# Variants of a minibinder against Parolsenella Pcatena_08320

The target is the UPF0102 protein Pcatena_08320 from Parolsenella.

Target sequence: MEALDYRHKPVCELTPHEVGRLGEDIAASFLEMRGYEILDRNWRSSQGEADIVCRDGAEHVLVEVKSRALPPDYELAVYPEVAVDAEKLARYANMRLAYQARFEVPPSVRLDVIAVTLEEREERKAHVHYLRGISLQEVC

Starting binder sequence: MRTIDIEIKNEGKSLRYIIKEEDDEGNIYIKEVVIPKSVWEKHKLHLTILLDASGRKRIIGASMRPRR

Predicted starting complex, target first:
Amino acid sequence: MEALDYRHKPVCELTPHEVGRLGEDIAASFLEMRGYEILDRNWRSSQGEADIVCRDGAEHVLVEVKSRALPPDYELAVYPEVAVDAEKLARYANMRLAYQARFEVPPSVRLDVIAVTLEEREERKAHVHYLRGISLQEVC
Amino acid sequence: MRTIDIEIKNEGKSLRYIIKEEDDEGNIYIKEVVIPKSVWEKHKLHLTILLDASGRKRIIGASMRPRR
């Protein structure tokens, strides 16, 4: 009977774990609203982890969810997008390969980031910023 | 006029946003915006989602900004 007790807490009283769980649930709902099929949650490999694994048509997507809660008087700041450097690009490439290795015919794999910012001034709201395709920052 | 619900349908080559708006008299208006995949792939998407007490999530705002 653990479900939903944190969903009624004021946002300012949520623990970091509760913020993360709520943020992941919101991200999954967002992906479903976009017509993606959720395939797995909390996927792990020796090369890294993805909070959500989903499918966008024929393409499989490894999703990282970053969550935070704002205090009521805090100005909504631009959520820092994942800064992409050579180490992160290598990690993402290795995660793609680890995921693909489980398939006889590997699917195309994309990495996405979803940033969820929770706030509650008048009503409880989530601001979802979606960055589709981290490895495609140079183009798309 | 205020946005009270946005439904997003993935049509493969495009996303269709079905936007429900309400005026001060309670009249409901529905409009649709279709965004090709070639366009939204090059934008950051920002949604505002209302989290009601029943646990339902409603999209009440959407915007897109160029990636950069």

All structures and binding outcomes described here are computational predictions, and none has been measured.

## The binder's pairing strand

The first variant combines L47G and I49L in strand 4 of the starting binder, which is the parent sequence until a better variant replaces it. Binder Leu47 rests on target Phe30 and pairs its backbone with target Val128, while binder Ile49 touches Val128 and pairs with target Ala126. Predicted binding is greatly reduced, and no reliable complex emerges. Glycine probably costs both nonpolar contact and strand rigidity, although the edits cannot be separated.

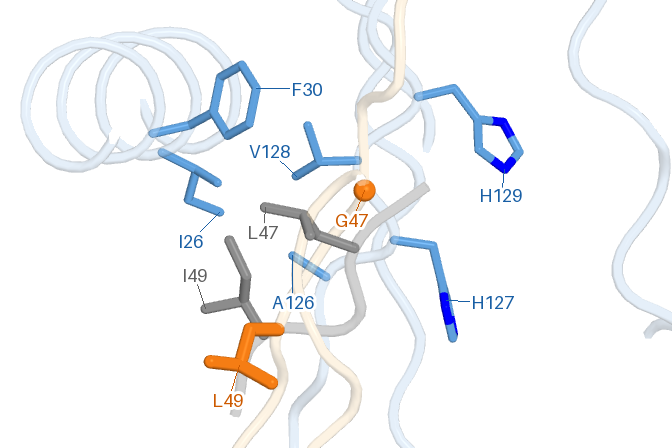
L47G and I49L are overlaid on the parent pose near target Ile26, Phe30 and Ala126 to His129, with old side chains in gray, new ones in orange and target residues in blue. Dashes in these pictures mark polar contacts in a single prediction; the text follows the consensus of the predictions, so the two can differ.

L45I and L50I alter the same strand. Binder Leu45 contacts target Phe30 and Tyr130, pairing its backbone with the latter, and binder Leu50 lies against target Glu123 and Lys125. With these edits, predicted binding is essentially unchanged, so the parent sequence stays. The isoleucines reproduce the leucines' contacts, suggesting that both sites tolerate a differently branched nonpolar side chain.

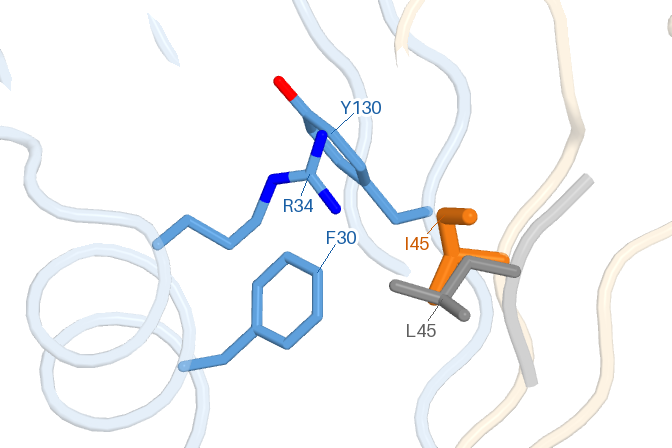
L45I is shown with target Phe30, Arg34 and Tyr130.

L45N places a small amide where binder Leu45 meets target Phe30 and Tyr130. The edit sharply reduces predicted binding, leaving the binder without a dependable placement. Since isoleucine is tolerated here, these aromatic rings likely need a nonpolar partner, and asparagine's low strand propensity may add to the loss.

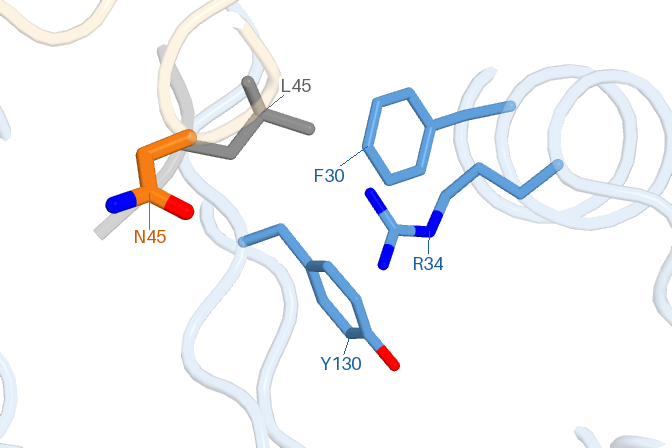
L45N appears beside target Phe30, Arg34 and Tyr130.

L47N and I49Q put amides in place of the binder side chains that cover target Phe30 and Val128. Predicted binding is strongly reduced, and the docking becomes uncertain. Burying polar groups against this nonpolar surface is probably costly, though either edit could be responsible.

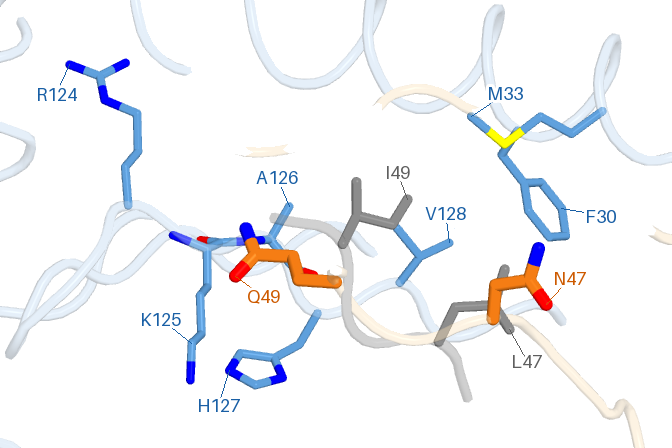
L47N and I49Q are superimposed on the parent pose near target Phe30, Met33 and Arg124 to Val128.

The next variant carries E41M and L50E. Glu41, in binder helix 1, forms a salt bridge with target Arg132, while binder Leu50 touches target Glu123 and Lys125. The pair greatly reduces predicted binding and yields no trustworthy bound structure. Repulsion between binder Glu50 and target Glu123 is one possible cause, but the effect of methionine at binder position 41 is not isolated.

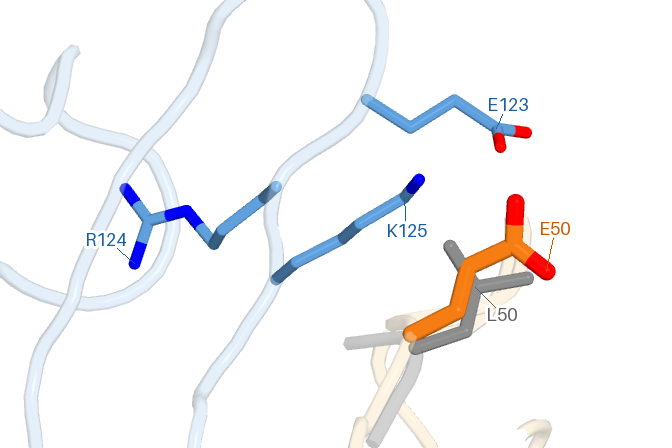
L50E is laid onto the parent pose beside target Glu123, Arg124 and Lys125.

## Around target Phe30 and Arg34

L15E changes a leucine in binder strand 2 that only grazes target Arg34. Predicted binding is greatly improved, and this variant becomes the parent sequence. Binder Glu15 forms a salt bridge with Arg34, and this charge pairing probably explains the gain. The improvement comes even though binder Trp40 loses contact with Arg34 and binder Glu41 gives up its packing and salt bridge with target Arg132.

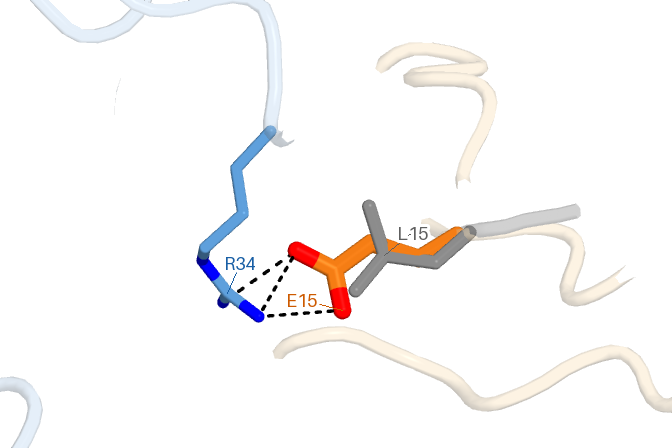
L15E is shown with target Arg34.

L47K introduces a positive charge where binder Leu47 sits against target Phe30. The result is a large reduction in predicted binding, with no well-defined complex. The lysine would probably be partly buried on an aromatic surface, close to the like charge of target Arg34.

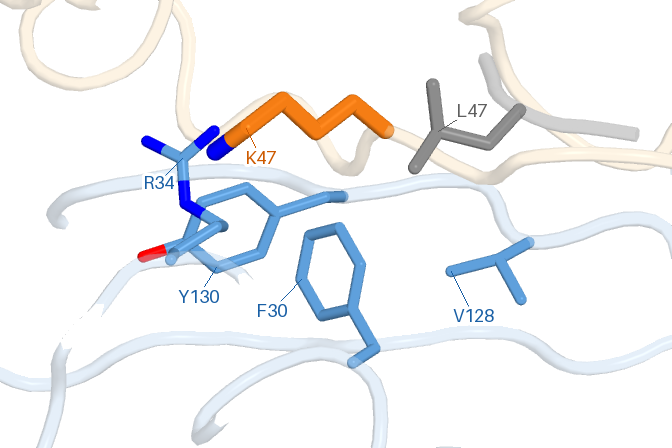
L47K is overlaid on the parent pose among target Phe30, Arg34, Val128 and Tyr130.

L47Y replaces the same leucine, against target Phe30, with a phenolic side chain. Predicted binding is improved, and the edit is carried forward. Binder Tyr47 keeps the Phe30 contact and the backbone pairing with target Val128, and adds a hydrogen bond to target Arg34. Its neighbors adjust: binder Ile49 now reaches Phe30 as binder Leu45 leaves it, and binder Tyr17 loses its hydrogen bond to Arg34. Tyrosine seems to suit the site by combining a nonpolar ring with a polar tip.

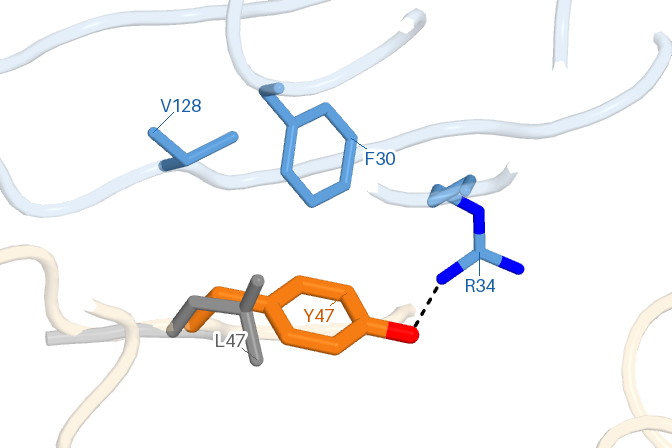
L47Y appears with target Phe30, Arg34 and Val128.

## Along target Val128 to Gly133

L45Q and R67H are made together. Binder Leu45 now rests on target Tyr130, while Arg67, in the binder's terminal loop, touches target Leu131, hydrogen-bonds to the backbone of target Arg132 and Gly133, and forms a salt bridge with target Glu138. This variant shows greatly reduced predicted binding, and the binder shifts position. Its Gln45 retains only the backbone pairing with Tyr130, and its His67 makes no lasting contact. Both losses plausibly contribute.

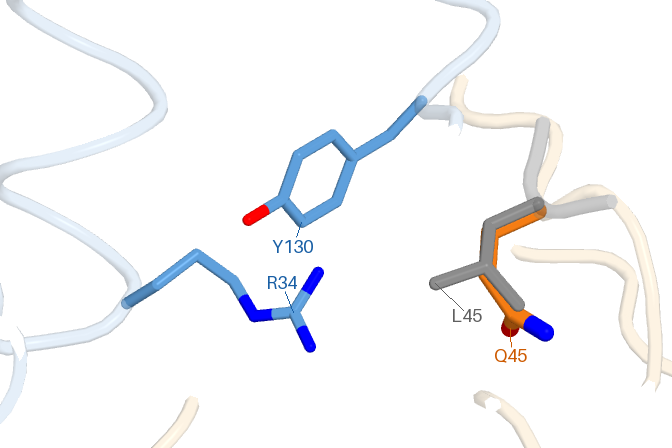
L45Q is shown beside target Arg34 and Tyr130.

E41D shortens binder Glu41, which now has no persistent target contact, and K44E reverses the charge of binder Lys44, a strand 4 residue salt-bridged to target Glu81. Together they improve predicted binding, and both enter the parent sequence. Binder Glu44 exchanges the salt bridge for a hydrogen bond to target His129, while binder Asp41 has no regular partner in this model. The new bond may be the better fit, but neither edit is tested alone.

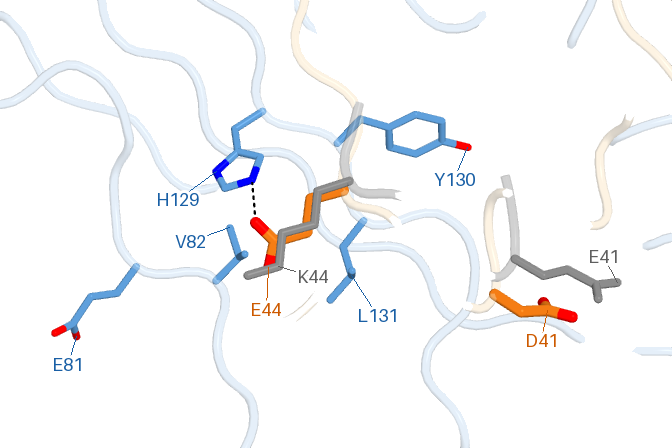
K44E and E41D are shown with target Glu81, Val82 and His129 to Leu131.

Y47W enlarges the binder ring that contacts target Phe30 and hydrogen-bonds to target Arg34. Predicted binding is reduced, so tyrosine stays. Tryptophan preserves the backbone pairing and spreads across target Phe30, Met33 and Arg34, but the side-chain hydrogen bond disappears, and binder Leu51 loses contact with target Lys125 and Ala126. Broader local packing apparently does not make up for these losses.

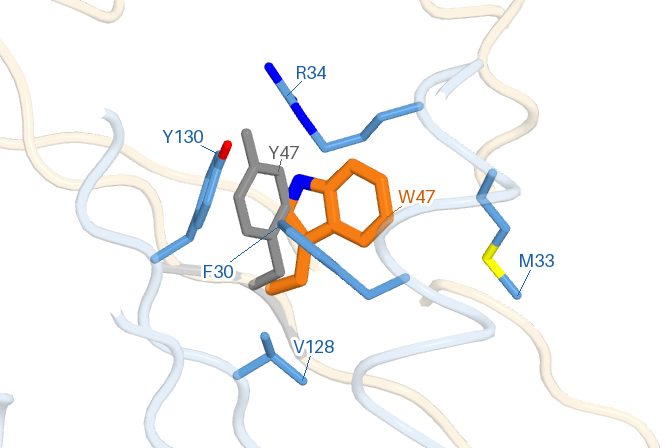
Y47W appears among target Phe30, Met33, Arg34, Val128 and Tyr130.

## The flanks of the interface

In the variant with H43Y and K57M, the edits fall on binder strands 4 and 5. Binder His43 has no consistent target contact, whereas binder Lys57 lies along target Ile26, Ser29 and Met33 and hydrogen-bonds to Ser29. Predicted binding is about the same, and neither edit is kept. The tyrosine does not engage the target, while the methionine loses the hydrogen bond and reaches target Phe30, possibly an even trade.

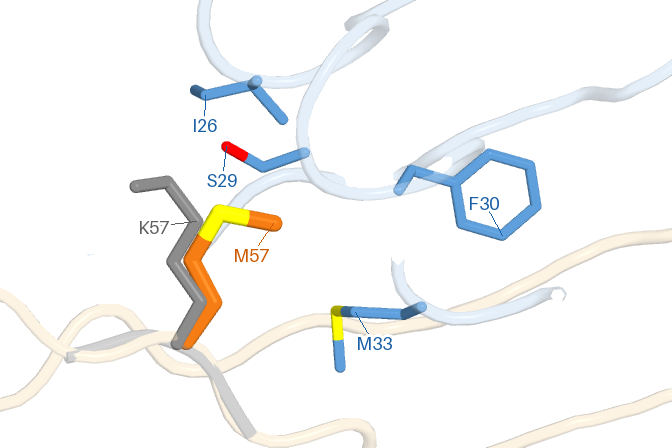
K57M is shown against target Ile26, Ser29, Phe30 and Met33.

R67S shortens the binder arginine that touches target Leu131 and bonds to the backbone of target Arg132 and Gly133. This edit reduces predicted binding and is dropped. Serine holds none of those contacts, which suggests that the site depends on arginine's reach and hydrogen-bond donors. Histidine likewise failed to engage there.

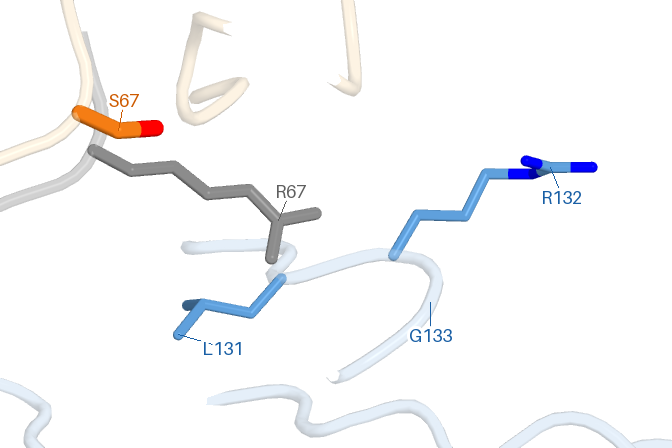
R67S appears beside target Leu131, Arg132 and Gly133.

R65M removes the charge from a binder strand 5 residue that leans on target Tyr79. Predicted binding is effectively unchanged, and the parent sequence keeps arginine. Methionine has no stable contact with the target, so the interaction with Tyr79 from this position seems to contribute little.

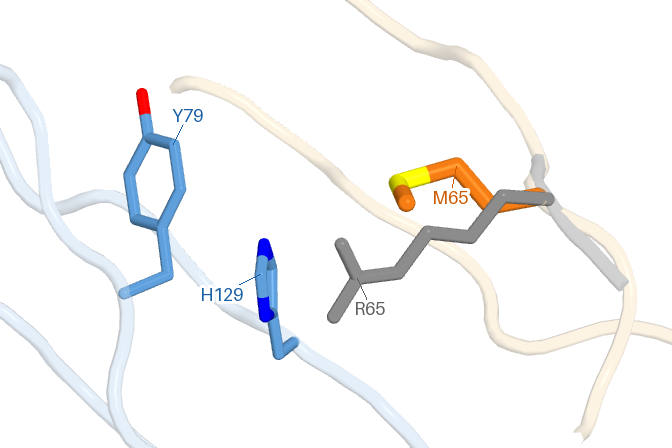
R65M is shown with target Tyr79 and His129.

W40L and H46F come as a pair. Trp40 in the binder helix contacts target Arg132, and His46 in the binder's pairing strand contacts target Tyr79 and His129. Predicted binding is improved, making this variant the parent sequence. Binder Phe46 keeps histidine's partners, while binder Leu40 only brushes target Arg34 and Arg132. Elsewhere, binder Asn10 and Thr48 gain hydrogen bonds to target Asp56 and His127, respectively, and binder Lys37 settles against Arg132. A less polar ring may pack better, or the smaller helix residue may allow a closer fit, but the credit cannot be assigned.

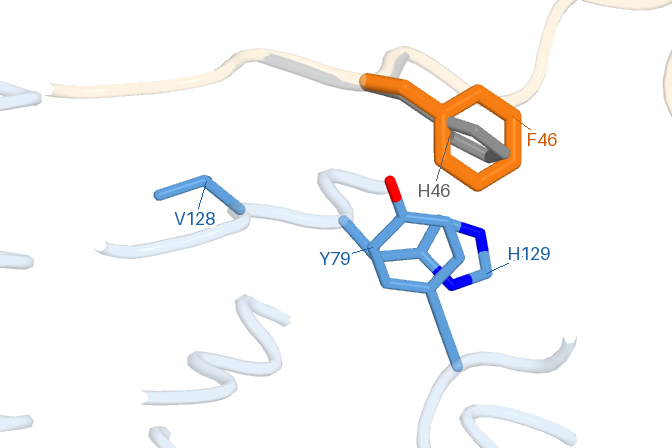
H46F appears with target Tyr79, Val128 and His129.

K57M is next made alone, in a parent sequence whose Lys57 touches target Ile26 and Ser29 and hydrogen-bonds to the serine. It leaves predicted binding largely unchanged and is not adopted. Methionine extends the packing to target Phe30 and Met33, which probably offsets the lost hydrogen bond.

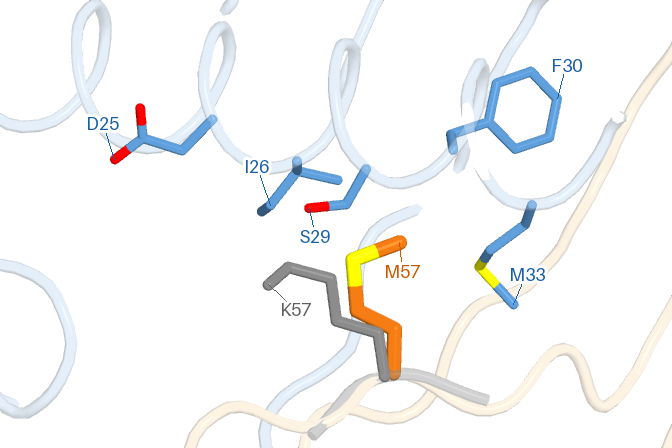
K57M is shown beside target Asp25, Ile26, Ser29, Phe30 and Met33.

I8R edits binder strand 1, where Ile8 rests against target Arg34. Predicted binding is greatly reduced. Binder Arg8 still touches Arg34 and even hydrogen-bonds to its backbone, but it brings like charges together, and binder Asn10 and Lys37 lose their links to target Asp56. Repulsion is a likely cause, consistent with the benefit of placing binder Glu15 near the same arginine.

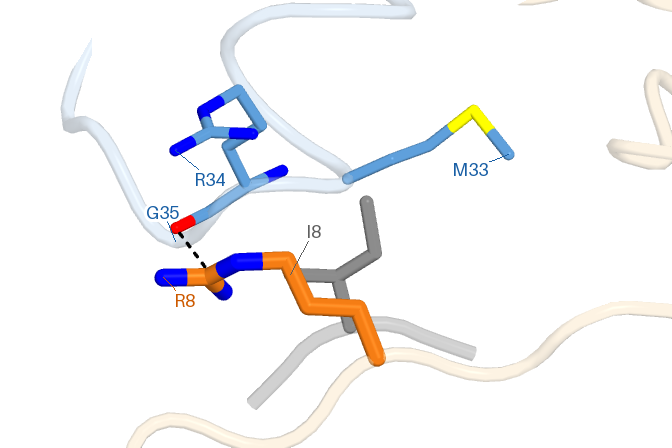
I8R appears with target Met33, Arg34 and Gly35.

L50H puts an imidazole ring where binder Leu50 meets target Glu123 and Lys125. There is no appreciable change in predicted binding, and leucine is retained. Histidine touches and hydrogen-bonds to Glu123 but no longer contacts Lys125. With isoleucine also tolerated, this site appears to accept varied neutral side chains.

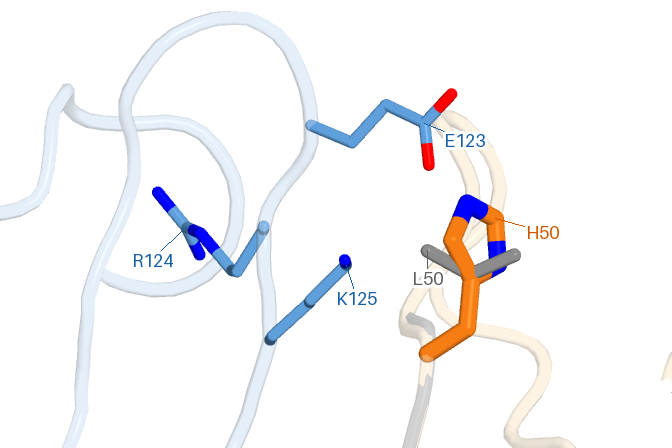
L50H is shown beside target Glu123, Arg124 and Lys125.

## The whole interface

The best design carries L15E, W40L, E41D, K44E, H46F and L47Y. Its predicted binding is greatly improved over the start, and its interface is modelled with confidence.

Final binder sequence: MRTIDIEIKNEGKSERYIIKEEDDEGNIYIKEVVIPKSVLDKHELFYTILLDASGRKRIIGASMRPRR

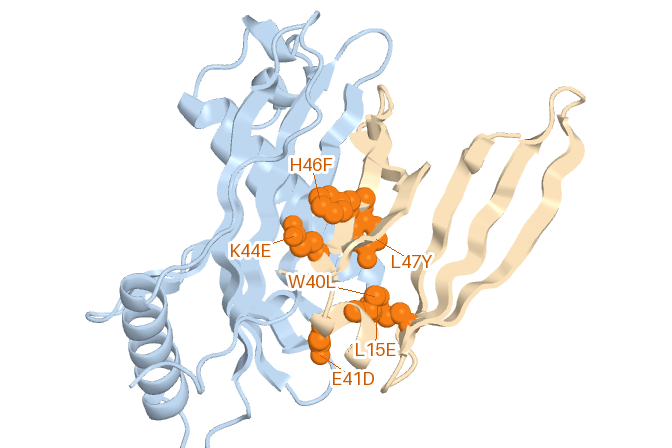
The final complex shows the target in pale blue and the binder in pale orange, with side chains that differ from the start as orange spheres.

The predictions favor a binder strand whose positions 45, 47, 49 and 51 pair with the backbone of target Tyr130, Val128, Ala126 and Arg124, respectively. Its side chains cover the nonpolar surface formed by target Ile26, Phe30, Val128 and Tyr130. In the binder, leucine or isoleucine suits position 45, the best design keeps aliphatic residues at 49 and 51, and tyrosine is the best residue tried at 47, where it also reaches target Arg34.

Around this strand, the models favor glutamate at binder position 15 to pair with target Arg34, isoleucine over arginine at position 8, and arginine at 67 to reach the backbone of target Arg132 and Gly133. Binder Glu44 and Phe46 both meet target His129, but they are supported only in combination with binder Asp41 and Leu40, respectively. In the final model, Asp41 also forms a salt bridge with target Arg132. Binder positions 43, 50, 57 and 65 allow some substitution without a predicted gain.

The predictions argue against positive charge near target Arg34, amides at binder position 45, lysine or tryptophan at 47, and a short side chain at 67. On the weaker evidence of paired edits, they also disfavor glycine at 47, amides at 47 and 49, and an acid at 50 beside target Glu123.